User: The target is a Panacea domain-containing protein from Gammaproteobacteria.

Target sequence: MAYSALAVANAFIERAKEGKLSGLTPMKLQKLLFYTQSWHLRERDQPLMDDHFARWQYGPVIPSLYHELKSYGNRPVTALLSNLKPDAEDIVFVTPRVPESDTYTHRLIDRCCR

Starting antibody Fv, numbered sequentially along each chain: VH: DVQLQESGPSLVKPSQTLSLTCSVTGDSITGSAWSWIRKFPGNRLEYMGYVYSEDFIDYNPSLKSRISITRDTSKNQYYLDLNSVTTEDTATYYCANLKKAYWGQGTLVTVSA VL: DIVLTQSPATLSVTPGNSVSLSCRASQSVDSRLHWYQQKSHESPRLLIKAASTRESGIPSRFSGSGSGTDFTLSINSVETEDFGMYFCQQDIWFLYTFGGGTKLEIK

Reply: Every structure and binding effect here, however plausible, is a prediction rather than a measurement.

User: What does heavy G31E do?

Reply: It is predicted to destabilize the complex severely. Heavy Gly31, in CDR-H1, only grazes target Asp45, and the variant has no reliable pose. Glutamate may bring unwelcome negative charge toward that aspartate.

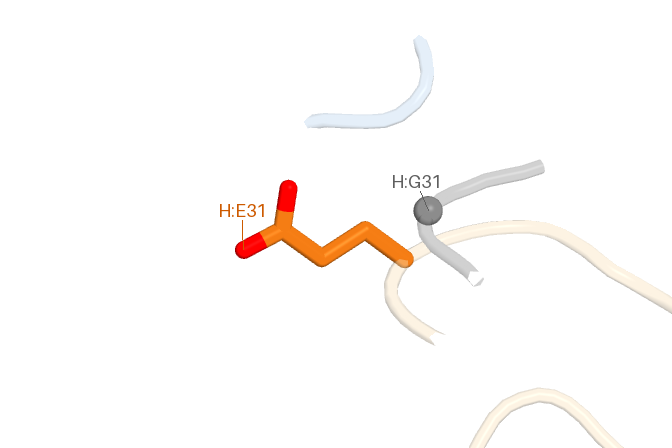
Heavy G31E, with the old residue gray and the new orange; target residues would be blue, but none is close enough to draw. In every panel, a dashed line is a polar contact in that particular model; the discussion ignores those that don't recur across predictions.

User: And heavy K99E?

Reply: Predicted affinity decreases sharply. Heavy Lys99, in CDR-H3, lies against target Glu43 and Asp45 and forms a salt bridge with the latter. No convincing pose emerges with glutamate, which probably turns attraction into repulsion.

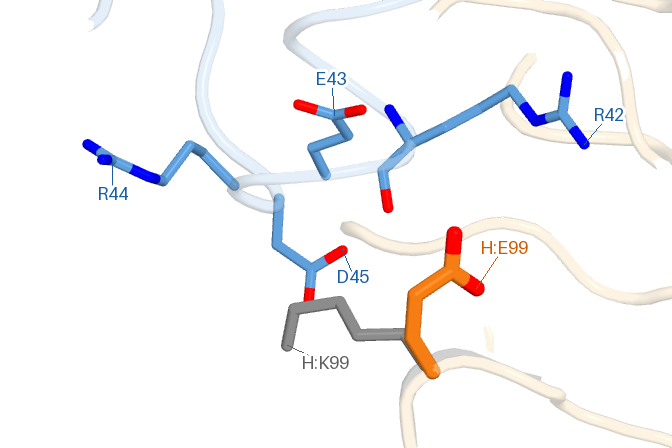
Heavy K99E laid onto the baseline pose, with target Arg42, Glu43, Arg44 and Asp45.

User: What about light I92S?

Reply: This variant is expected to be a stronger binder, and it becomes the baseline. In CDR-L3, light Ile92 rests against target Arg111 and makes a backbone hydrogen bond to it. Serine instead hydrogen-bonds to target Arg114, through both backbone and side chain, so a small polar residue seems to suit this spot. Elsewhere, heavy Tyr50 gains a hydrogen bond to the backbone of target Ser38, while heavy Tyr47 loses one to target Arg42.

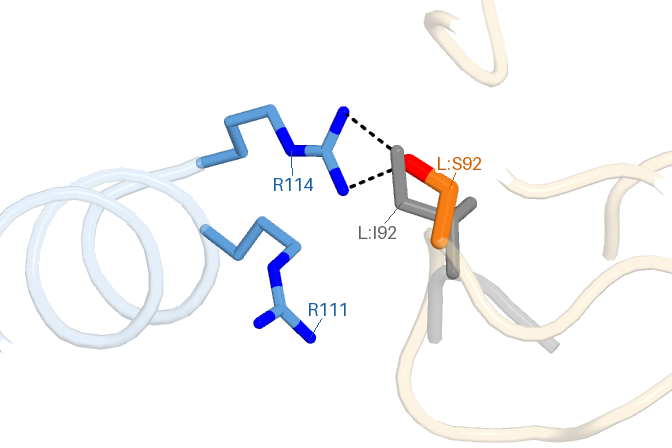
Light I92S, with target Arg111 and Arg114.

User: How do heavy S32D, E54S and K99E fare together?

Reply: They come out far behind in the prediction, without a dependable pose. In the baseline, heavy Ser32 hydrogen-bonds to target Asp45, and heavy Glu54 makes a backbone hydrogen bond to target Arg55. The mutations would crowd two more acids around Asp45. K99E is already very damaging alone, so this says little about the other two.

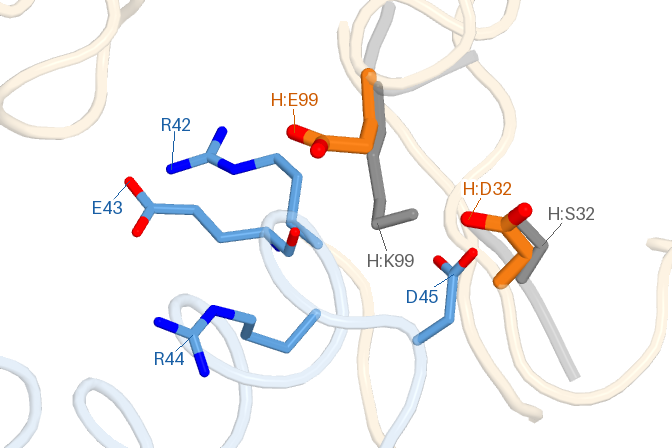
Heavy K99E and S32D laid onto the baseline pose, with target Arg42, Glu43, Arg44 and Asp45.

User: What if heavy F56L, D58L and K99L are combined?

Reply: The set is predicted to be very harmful. Heavy Phe56, in CDR-H2, nestles among target Phe34, Gln37, Ser38, Leu41 and Phe53, while heavy Asp58 just brushes target Tyr35. The variant cannot be placed with confidence. Leucine may underfill the site of Phe56 and cannot replace the salt bridge of Lys99, but these effects are not separable.

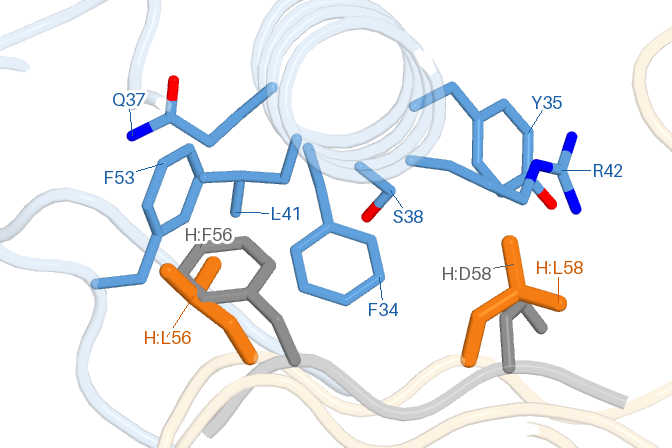
Heavy F56L and D58L, with target residues including Phe34, Tyr35, Leu41 and Phe53.

User: What happens with heavy G31S, Y50R and D58N?

Reply: Predicted affinity decreases greatly, and no trustworthy pose appears. Heavy Gly31 and Asp58 have only marginal contacts, but heavy Tyr50 lies against target Arg42 as well as bonding to target Ser38. Swapping its ring for a positive charge beside an arginine is a plausible cause, though not an isolated one.

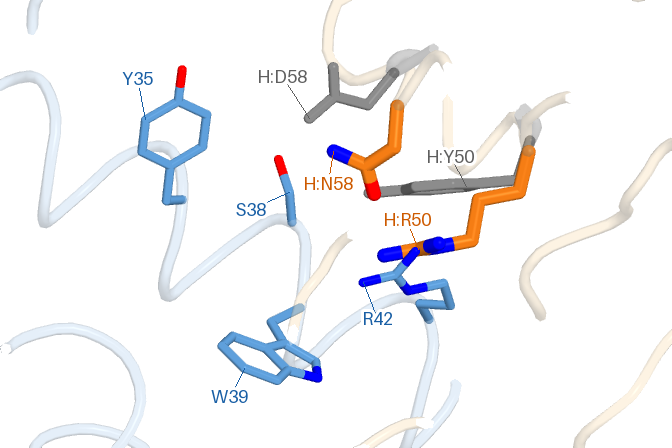
Heavy Y50R and D58N laid onto the baseline pose, with target Tyr35, Ser38, Trp39 and Arg42.

User: And heavy S32V and E54D with light D30V?

Reply: A much weaker binder is expected, with no settled pose. Valine lacks the hydroxyl that heavy Ser32 offers target Asp45. Light D30V removes an acid from the fringe of target Arg114, and heavy E54D shortens a residue whose backbone bonds to target Arg55. Any of them could contribute.

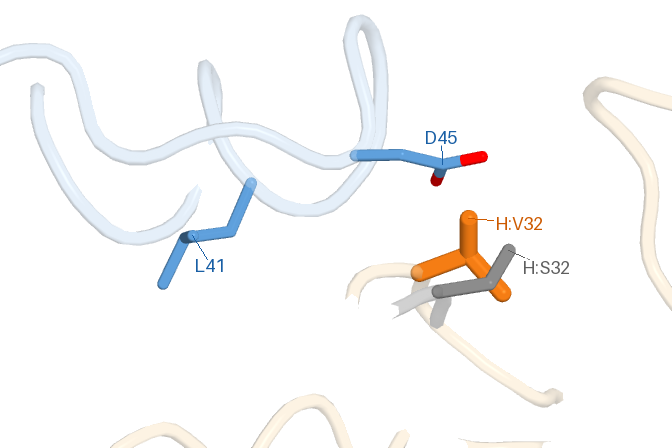
Heavy S32V laid onto the baseline pose, with target Leu41 and Asp45.

User: What about heavy A33M with light S92D and F94E?

Reply: The combination is predicted to destabilize the complex. Heavy Met33 extends alanine's contact with target Arg42 to Ser38 and Leu41, and light Asp92 forms salt bridges with target Arg111 and Arg114. At light position 94, glutamate hydrogen-bonds to target Tyr35 but gives up phenylalanine's contact with target Trp39. Heavy Ser32 also loses its bond to target Asp45, and heavy Tyr50 its hold on target Ser38 and Arg42. These losses apparently outweigh the new charge pairs.

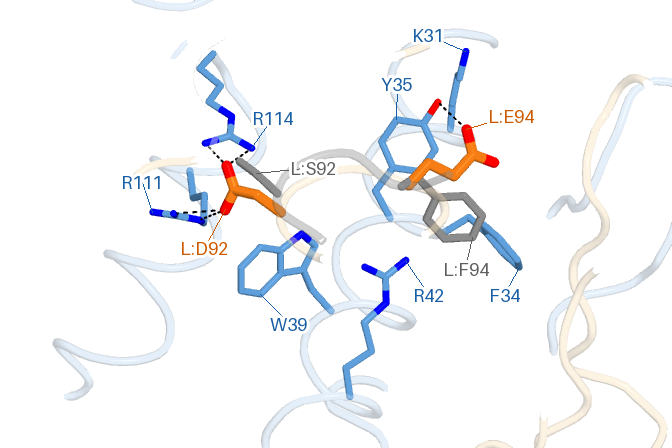
Light F94E and S92D, with the old binder laid onto the new pose and target residues including Tyr35, Trp39, Arg111 and Arg114.

User: What does heavy S32A do alone?

Reply: It comes out behind in the prediction. Alanine cannot make serine's hydrogen bond and scarcely reaches target Asp45. Heavy Lys99 also slips off target Arg44, and light Phe94 off target Tyr35. Since only a hydroxyl is removed, that group appears to matter.

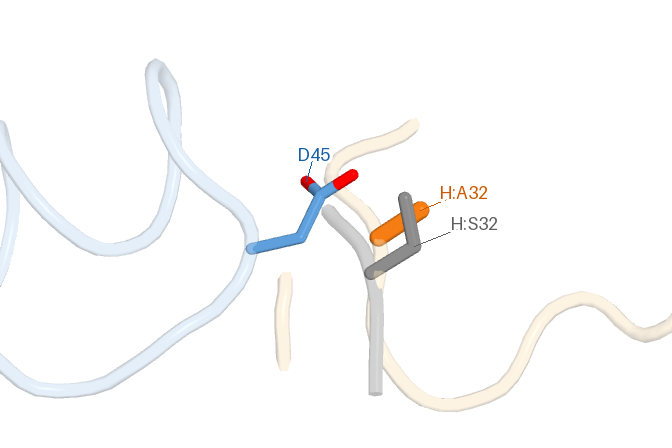
Heavy S32A, with target Asp45.

User: And light S92Y?

Reply: Predicted affinity decreases. Tyrosine lies against target Arg111 and Arg114 and still hydrogen-bonds to Arg114, but serine's backbone bond is gone. Although light Asp30 gains a salt bridge with target Arg107, the bulky ring seems to suit this position less well than serine.

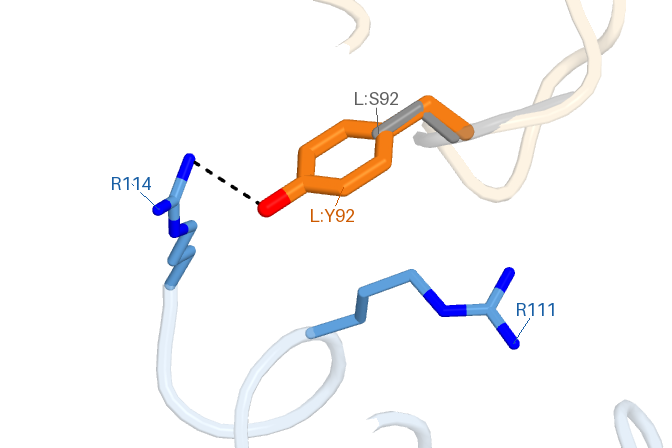
Light S92Y, with target Arg111 and Arg114.

User: How does light D91E fare?

Reply: It is predicted to be highly harmful. Light Asp91 sits near target Glu43, a like charge, and glutamate keeps that pairing. Light Ser92 loses its backbone bond to target Arg114, and heavy Tyr50 its bond to target Ser38. The longer acid may unsettle CDR-L3, though the contacts do not fully explain so large a drop.

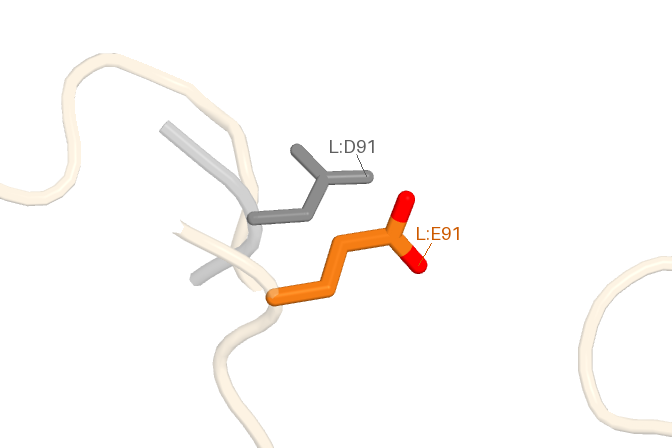
Light D91E, with no target residue close enough to draw.

User: What about heavy D55T with light S92F and F94M?

Reply: This variant falls far behind in the prediction. Light Phe92 leans on target Arg111 and Arg114 but loses both of serine's hydrogen bonds, again suggesting that bulk is a poor trade here. Light Met94 retains phenylalanine's contacts with target Tyr35, Trp39 and Arg42. Heavy position 55 stays peripheral, shifting from target Phe34 and Arg55 toward Phe53. Heavy Tyr50 and Glu54 lose hydrogen bonds too, and no single mutation can be blamed.

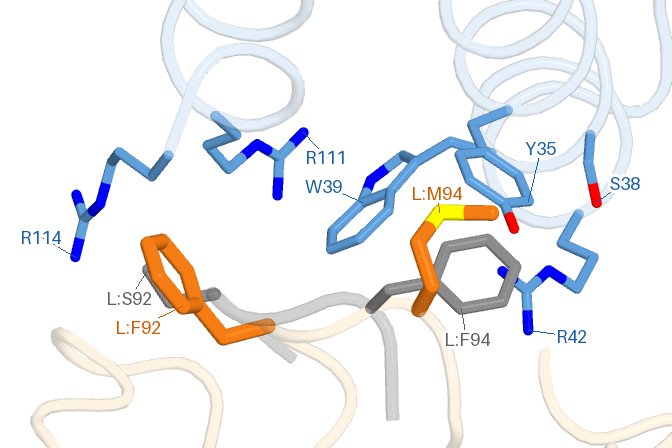
Light F94M and S92F, with target residues including Tyr35, Trp39, Arg111 and Arg114.

User: And light R32W?

Reply: It is predicted to destabilize the complex strongly. Light Arg32, in CDR-L1, forms a salt bridge with target Glu43 and rests against target Arg111 despite their like charges. Tryptophan yields no credible pose, perhaps because it forfeits the salt bridge and fits the space poorly.

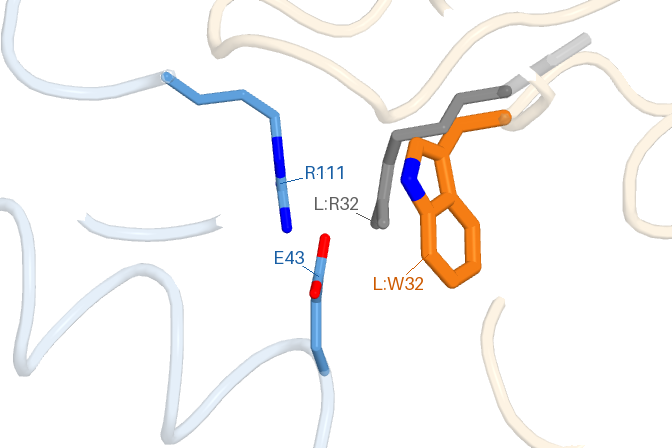
Light R32W laid onto the baseline pose, with target Glu43 and Arg111.

User: What happens with heavy G31P, F56W and D58N?

Reply: Predicted affinity increases, and all three mutations enter the baseline. Heavy Trp56 meets the same target residues as phenylalanine, including Phe34, Leu41 and Phe53, and its larger ring may fill the site better. Heavy Asn58 trades a glancing contact with target Tyr35 for a hydrogen bond to target Ser38. Heavy Pro31, like glycine, only skims target Asp45. Light Phe94 gains packing against target Ser38 and Arg42, while heavy Glu54 loses its bond to target Arg55. The credit belongs to the set, especially as D58N also appears in a much poorer variant.

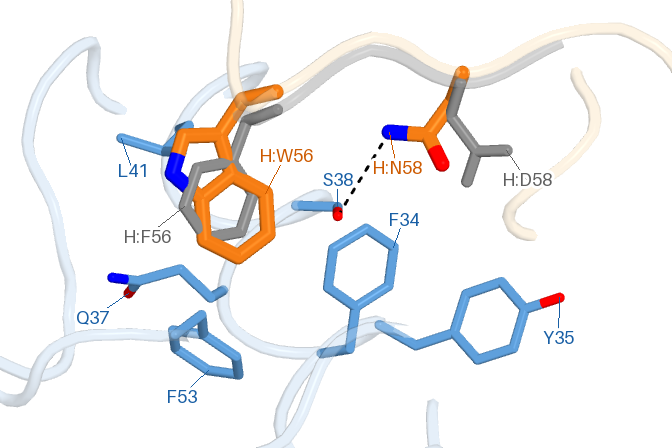
Heavy F56W and D58N, with target residues including Phe34, Ser38, Leu41 and Phe53.

User: What does light D91E do on this baseline?

Reply: The result is expected to be a far weaker binder, this time without a reliable pose. Light Asp91 still neighbors target Glu43, and lengthening that acid seems poorly tolerated in both backgrounds.

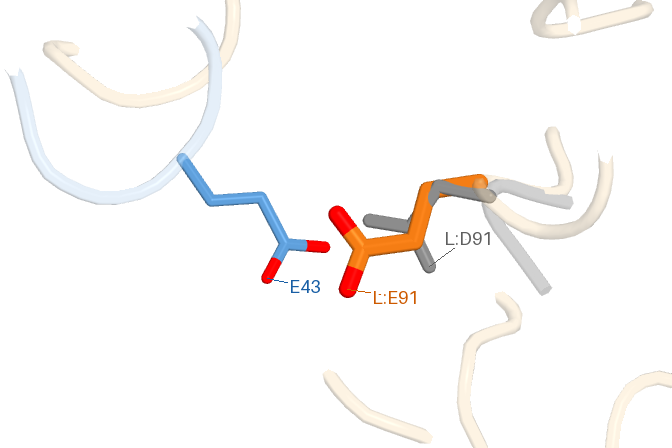
Light D91E laid onto the baseline pose, with target Glu43.

User: Which design is best overall?

Reply: The one carrying light I92S and heavy G31P, F56W and D58N. It comes out far ahead of the start in the prediction, with a moderately confident interface.

Its sequence: VH: DVQLQESGPSLVKPSQTLSLTCSVTGDSITPSAWSWIRKFPGNRLEYMGYVYSEDWINYNPSLKSRISITRDTSKNQYYLDLNSVTTEDTATYYCANLKKAYWGQGTLVTVSA VL: DIVLTQSPATLSVTPGNSVSLSCRASQSVDSRLHWYQQKSHESPRLLIKAASTRESGIPSRFSGSGSGTDFTLSINSVETEDFGMYFCQQDSWFLYTFGGGTKLEIK

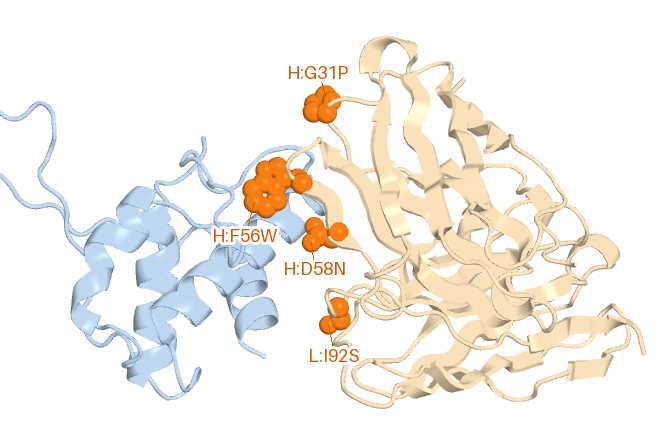
The whole final complex, with the target pale blue, the binder pale orange and side chains that differ from the start as orange spheres.

User: What does this target want from a binder?

Reply: The predictions favor aromatic residues along the target's helical stretch from Phe34 to Arg42. Heavy Trp56 covers the patch around target Phe34, Leu41 and Phe53, with heavy Asn58 bonding to target Ser38 nearby. Heavy Tyr50 and light Phe94 and Tyr96 surround target Arg42.

The target's acidic Glu43 and Asp45 are best met by positive charges at light 32 and heavy 99, plus a hydroxyl at heavy 32. Target Arg114 favors a small hydrogen-bonding residue at light 92, and pairs with light Asp30.

The predictions argue against acids at heavy 31 or 99, a longer acid at light 91, bulky residues at light 92, and giving up the salt bridges to target Glu43 and Asp45.